# Nanobody variants against a Mesorhizobium KTSC domain-containing protein

Target, the KTSC domain-containing protein from Mesorhizobium: MPSTVIRNTQYDPATRILSVWFVPHGNRYDYEDVAPATYAAFMRAPSKGRFFNKFIKDHHRYRRVA

Starting nanobody, numbered sequentially along its chain: EVQLVESGGGLVQAGGSLRLSCAASGFTDSNYAMDWYRQAPGKQRVVVASIHKIGIRMYSNSVKGRFTISRDNAKNTVYLQMNSLKPEDTAVYYCAALSFDRRSGGNQLYWGQGTQVTVSS

The predicted pose of the binder on its target:
């Protein structure tokens, strides 16, 4: 299970893949089919961890990359 | 049965307006965002606008200030109001949304059939 403590993110609207790196080890998870508006809302959220858990974590297929 | 059906496309002169609609059926309540993409002849499909259930909207730079995305949750319908149209806006416009897919056991991205928009100079 990914940690809710997020180190950094990357997003590409063409592929709709949201990459998330978690502390403390920088483990990377790629989340599929993330809408551009979901990413925009995520970047503006007061708590990125809370937003991620509510709107992303259980709503998208994902894979552990590292 | 998950379906997205676009409508409202057509031929319009530059400077004109069109309103696209996308009616969604068979979608789960956990669908938080709906999107508009477009594909011009010989080009890749690119994002135009996206709307999140909490009200955040996203637009590509090429349409900001001219296009407005909106959503009617009661009708499960998303709209794209396109003003000040340019020949460069000519494309097939597609609606996209996630829904739970029983076959895969997870959420899957669904696309509509597309609606043609042609802007003459």
């Amino acid at each position: 299970m990914p940690s809710t403590v997020i180190r950094n993110t990357q997003y590409d609207p063409a592929t709709r893949i949201l990459s998330v790196w978690f502390v403390p080890h920088g483990n990377r998870y790629d989340y599929e089919d993330v809408a551009p508006a979901t990413y925009a809302a995520f970047m503006r959220a007061p708590s990125k961890g809370r937003f991620f858990n509510k709107f992303i974590k259980d709503h998208h297929r994902y894979r552990r990359v590292a | 049965e998950v379906q997205l059906v676009e409508s409202g496309g057509g031929l319009v002169q530059a400077g004109g307006s069109l309103r696209l609609s996308c009616a969604a059926s068979g979608f789960t309540d956990s669908n938080y965002a709906m999107d508009w993409y477009r594909q011009a002849p010989g080009k890749q499909r690119v994002v135009v606008a996206s709307i999140h259930k909490i009200g955040i909207r996203m637009y590509s730079n090429s349409v900001k200030g001219r296009f407005t995305i909106s959503r009617d949750n009661a009708k499960n319908t998303v709209y794209l109001q396109m003003n000040s149209l340019k020949p460069e806006d000519t494309a097939v416009y597609y609606c996209a949304a996630l829904s739970f897919d029983r076959r895969s056991g997870g959420n899957q991205l669904y696309w509509g059939q597309g609606t043609q928009v042609t802007v003459s100079s």

All structures and effects on binding were computed rather than measured.

## CDR2 and CDR1 against the target's helices

The binder was altered by His52Phe, which greatly loosened its predicted grip on the target. In the starting design, which served as the baseline, His52 of CDR2 lay against the target's helical residues Ala37, Thr38 and Phe55. The variant could not be placed reliably on the target. Phenylalanine is larger than histidine and lacks its ring nitrogens, so either size or polarity may have mattered.

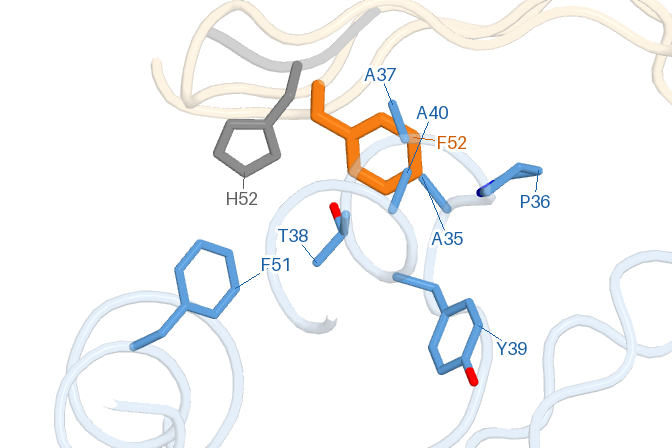
His52Phe overlaid on the baseline pose near target Ala37, Thr38 and Phe51, with the old side chain in gray, the new one in orange and target residues in blue. Dashes in these pictures mark polar contacts in a single prediction; some don't hold up in repeat predictions, and the text doesn't count them.

The Ile54Tyr replacement severely compromised predicted affinity. Binder Ile54, also in CDR2, had made nonpolar contact with target Ala41 and Phe55, whereas the tyrosine variant had no well-defined binding mode. A long ring ending in a hydroxyl was probably a poor match for a patch that suited a compact aliphatic group.

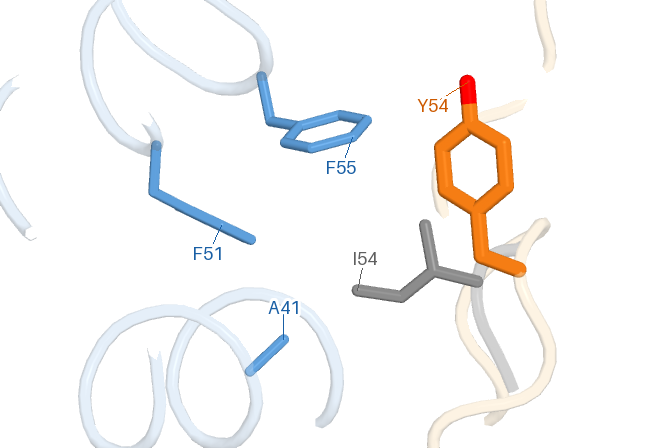
Ile54Tyr overlaid on the baseline pose, with target Ala41, Phe51 and Phe55.

Tyr32Ile was a large loss for modelled binding. The binder's Tyr32, in CDR1, had rested against target Phe55 and the nearby loop residue His59. No dependable complex emerged with isoleucine, whose shorter side chain branches close to the backbone and may have been unable to reach this surface.

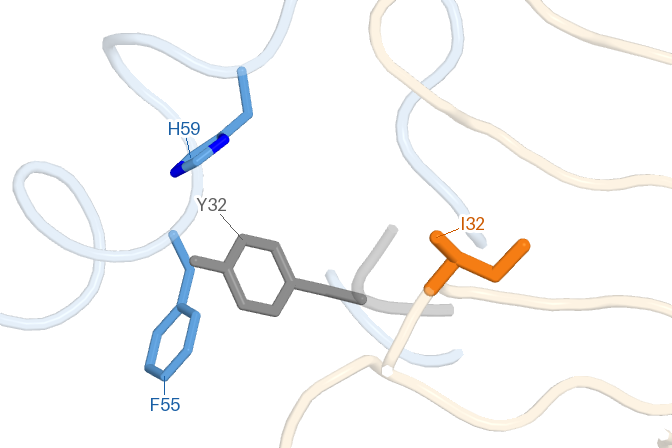
Tyr32Ile superimposed on the baseline pose beside target Phe55 and His59.

The predicted affinity of the His52Tyr variant came out far behind that of the baseline. Histidine's contacts with target Ala37, Thr38 and Phe55 gave way to an uncertain arrangement. Since tyrosine fared poorly despite offering a polar group, the bulk of a six-membered ring was a plausible problem for both it and phenylalanine.

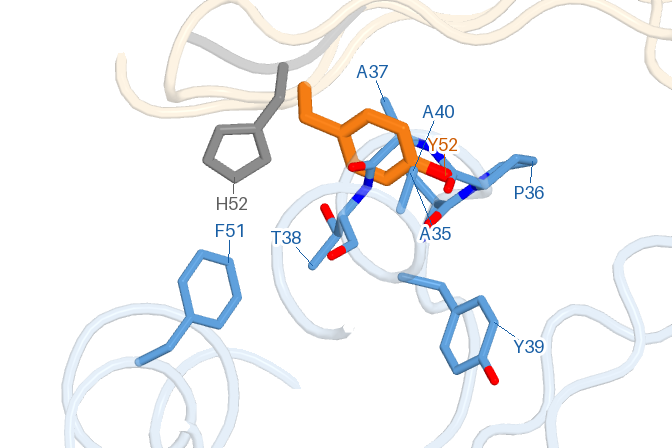
His52Tyr overlaid on the baseline pose near target Ala37, Thr38 and Phe51.

Introducing Ser50Trp into CDR2 loosened the binder's computed hold. Ser50 had fitted against target Pro36 and Ala37 and formed a hydrogen bond to the Ala37 backbone. The variant's position was unresolved, but tryptophan would be unlikely to fit so close to the helix or to reproduce the geometry of that bond.

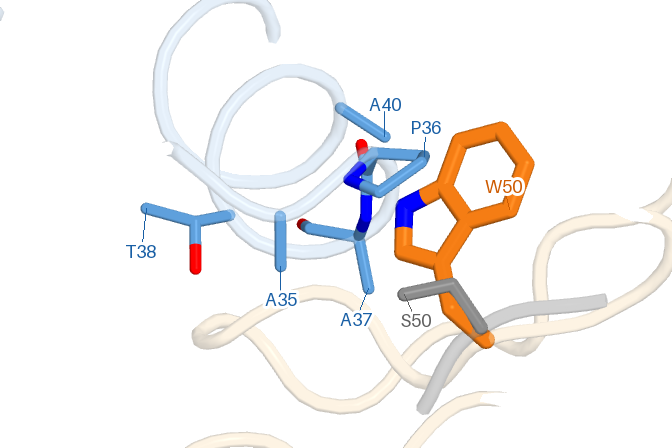
Ser50Trp laid over the baseline pose, with target Pro36, Ala37 and their neighbours.

## Contacts with the target's Arg16 and Asp33

The Asp35Lys replacement sharply reduced predicted affinity. Binder Asp35, in CDR1, had formed a salt bridge with Arg16 on a strand of the target. Lysine yielded no trustworthy model of the complex. The charge reversal presumably removed the attraction and set two positive groups near each other.

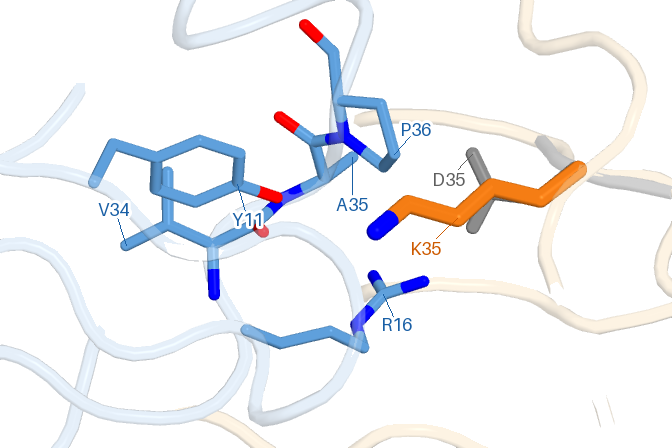
Asp35Lys overlaid on the baseline pose near target Tyr11, Arg16 and Pro36.

Leu98Lys was a loss for computed binding. In CDR3, Leu98 had touched the target's loop residues Asp33 and His60, and with lysine the binder's placement became doubtful. Although a nearby aspartate might seem to invite a positive charge, any attraction may have been outweighed by the cost of partly burying it and giving up leucine's nonpolar surface.

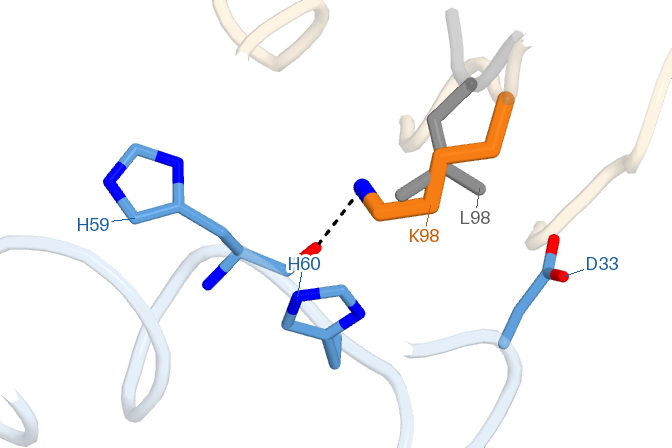
Leu98Lys with target Asp33, His59 and His60.

Set against the baseline, the Asp35Glu variant came out behind in predicted affinity, though by less than the lysine variant. Glutamate kept the negative charge, but the structure was too uncertain to show whether the salt bridge to target Arg16 survived. Its extra methylene may have displaced the carboxylate, suggesting that length mattered as well as charge.

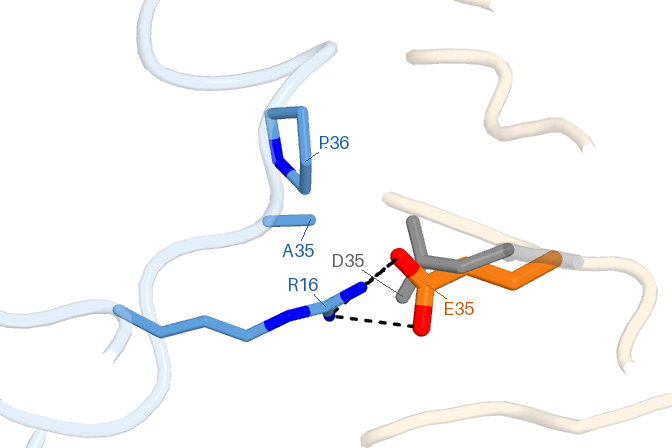
Asp35Glu with target Arg16, Ala35 and Pro36.

## CDR2 along the target's Pro36 to Ala41 segment

The binder was modified by Ser50Tyr, and its modelled grip slackened greatly. Where serine had nestled against target Pro36 and Ala37, tyrosine gave no settled interface. Both residues carry a hydroxyl, but tyrosine holds it much farther out. As with tryptophan, crowding and loss of the hydrogen bond to the target's backbone were the likely causes.

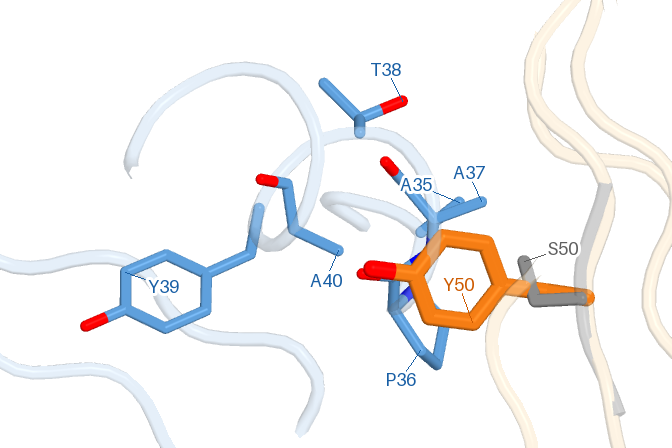
Ser50Tyr superimposed on the baseline pose beside target Ala35 through Ala40.

The His52Ala replacement strongly impaired predicted affinity. It removed the ring that had met target Ala37, Thr38 and Phe55, and no reliable bound arrangement remained. With both smaller and larger side chains disfavored, the site appeared to depend on histidine's particular size and perhaps its polarity.

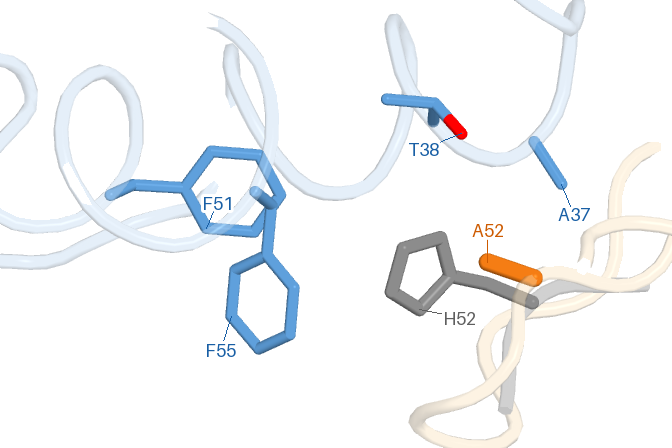
His52Ala overlaid on the baseline pose, with target Ala37, Thr38, Phe51 and Phe55.

Ile56Leu was a major loss for predicted binding. Binder Ile56 had covered target Ala40 and Ala41, while the leucine variant could not be positioned with confidence. The two side chains are isomers, so branching may have governed the fit against these small residues, but the contacts did not explain so large an effect. The starting design remained the baseline.

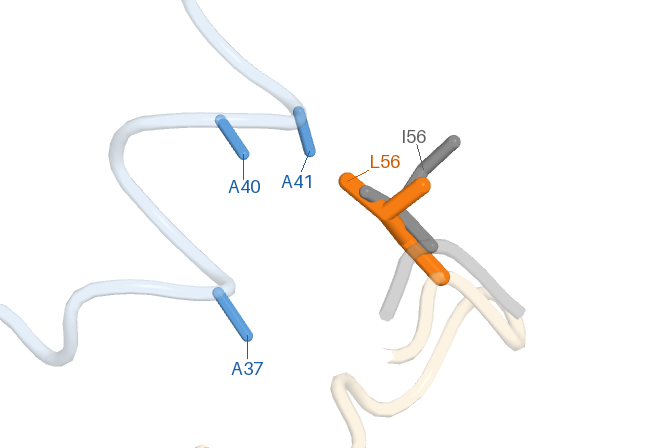
Ile56Leu with target Ala37, Ala40 and Ala41.

## CDR1 beside the target's Phe55 and His59

The predicted affinity of the Tyr32Phe variant came out ahead of the baseline. Phenylalanine kept tyrosine's contacts with target Phe55 and His59. Elsewhere, binder Ser30 gained a hydrogen bond to target His59 and binder His52 reached target Phe51, while the framework's Val47 lost contact with target Pro36. Removing the hydroxyl while retaining a long nonpolar side chain may have let CDR1 settle more favorably. Tyr32Phe was carried forward into the new baseline.

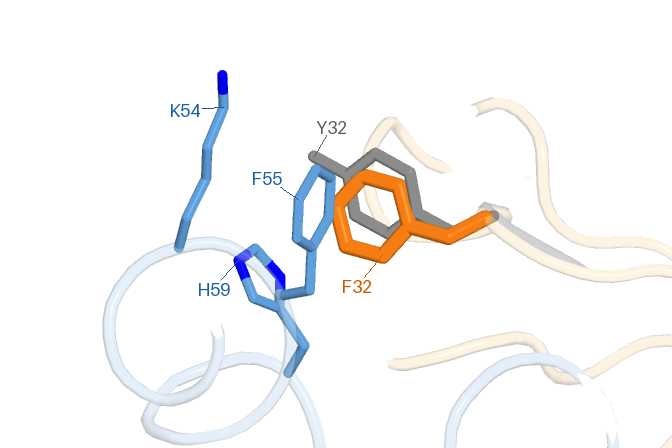
Tyr32Phe with target Lys54, Phe55 and His59.

## CDR3 and CDR1 around the target's Arg16

Altering this baseline by Leu109Asn greatly weakened its expected hold on the target. Leu109 of CDR3 had lain against target Arg16, and the asparagine variant had no clear docking geometry. Arginine offers an aliphatic stem as well as a charged tip, and a small polar amide was probably less able than leucine to pack alongside it.

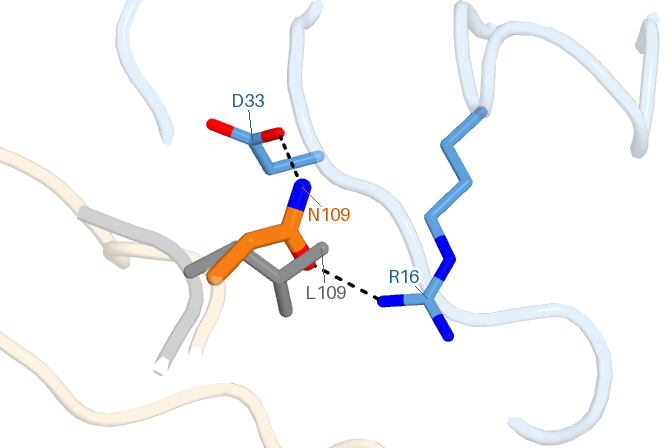
Leu109Asn with target Arg16 and Asp33.

The Asp35Pro replacement badly compromised computed affinity. It eliminated the carboxylate that had paired with target Arg16 and left the complex poorly defined. Proline also lacks a backbone amide hydrogen and restricts the chain, so local distortion of the binder may have added to the loss of the salt bridge.

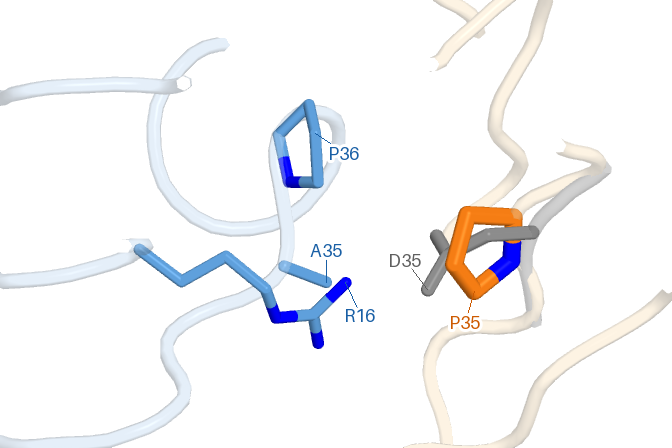
Asp35Pro laid over the baseline pose near target Arg16, Ala35 and Pro36.

Leu109Trp was a large loss for modelled binding. Tryptophan contacted target Asp33 in place of leucine's partner, Arg16, and binder Met58 picked up a contact with target Ala40. These new contacts evidently did not compensate. Together with the asparagine result, this suggested that position 109 needed a medium-sized nonpolar group beside the arginine, and leucine was retained.

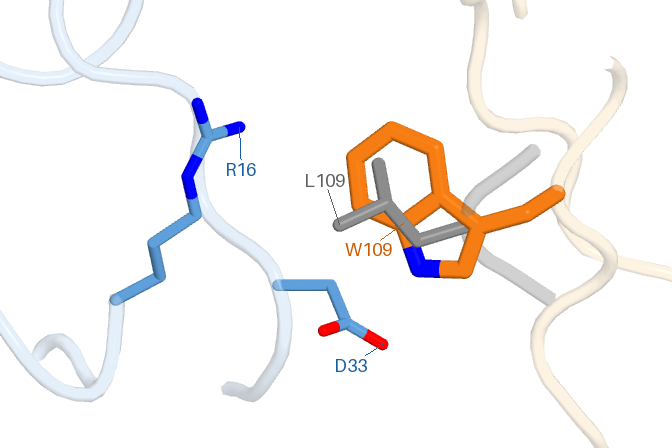
Leu109Trp with target Arg16 and Asp33.

## The target's proline and aromatic patches

In predicted affinity, the Met58Trp variant came out ahead of the baseline. Met58 of CDR2 had touched target Pro36, whereas tryptophan met both Pro36 and the target's loop residue Pro13. Binder Val47 also regained its contact with Pro36. Proline rings often stack well against aromatic faces, and the broad indole probably benefited from spanning the pair. Met58Trp joined Tyr32Phe in the baseline.

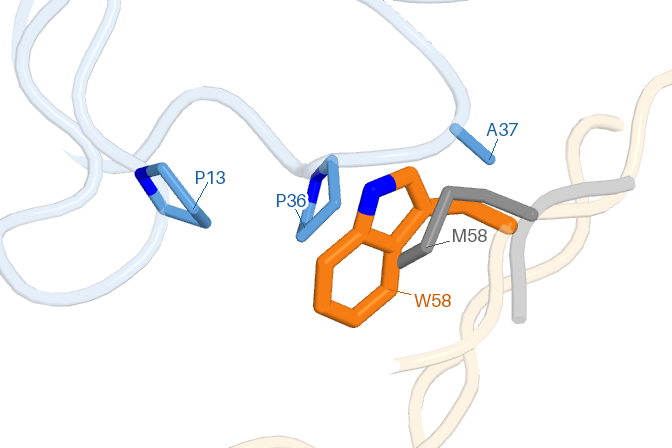
Met58Trp with target Pro13, Pro36 and Ala37.

The binder was then altered by Phe32Met, which kept its predicted grip about as it was. Methionine maintained contact with target Phe55 but not His59, and binder Ile54 lost contact with target Ala41. The contacts did not show why these losses cost so little. An aromatic ring was apparently dispensable, perhaps because flexible methionine could reach Phe55 more readily than isoleucine. The baseline kept Phe32.

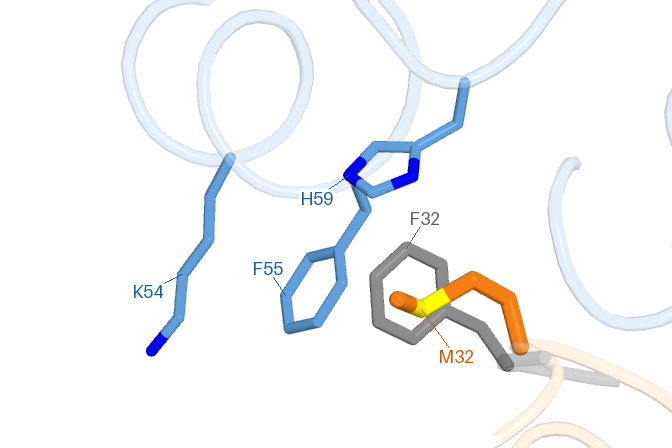
Phe32Met with target Lys54, Phe55 and His59.

## The interface as a whole

The best design combined Tyr32Phe and Met58Trp. It ranked far above the starting nanobody in predicted binding, and its interface was modelled with confidence.

Its sequence was: EVQLVESGGGLVQAGGSLRLSCAASGFTDSNFAMDWYRQAPGKQRVVVASIHKIGIRWYSNSVKGRFTISRDNAKNTVYLQMNSLKPEDTAVYYCAALSFDRRSGGNQLYWGQGTQVTVSS

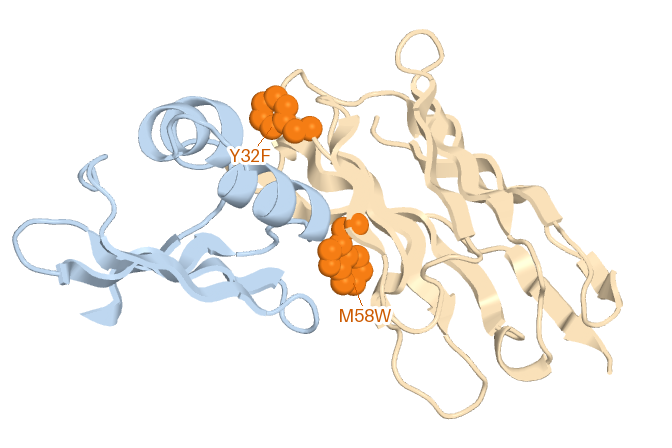
The whole final complex, with the target in pale blue, the binder in pale orange and the Tyr32Phe and Met58Trp side chains as orange spheres.

Against the target's helices, the predictions favored a closely fitted CDR2: a small Ser50 hydrogen-bonded to the backbone of target Ala37, His52 against target Ala37, Thr38 and Phe55, and isoleucines at 54 and 56 over the patch formed by target Ala40 and Ala41. Beside this core, they favored a broad aromatic residue at binder position 58, spanning target Pro13 and Pro36, and a nonpolar residue at 32 long enough to reach target Phe55, with phenylalanine and methionine about equal.

Around target Arg16, the preferred binder residues were a short, acidic Asp35 for the salt bridge and Leu109 for packing, with Leu98 beside target Asp33. The final model also showed hydrogen bonds from binder Tyr37, Ser104 and Asn107 to target Arg16, Arg61 and the His59 backbone, respectively, although no variant tested their importance.

The predictions disfavored bulky rings at binder positions 50, 54 and 109, larger or smaller substitutes for His52, and any change tried in the charge or length of Asp35. They also argued against isoleucine at 32, lysine at 98, asparagine at 109 and even leucine at 56. Overall, they favored matching each side chain's shape to its patch of the target, and rewarded added bulk only beside the prolines.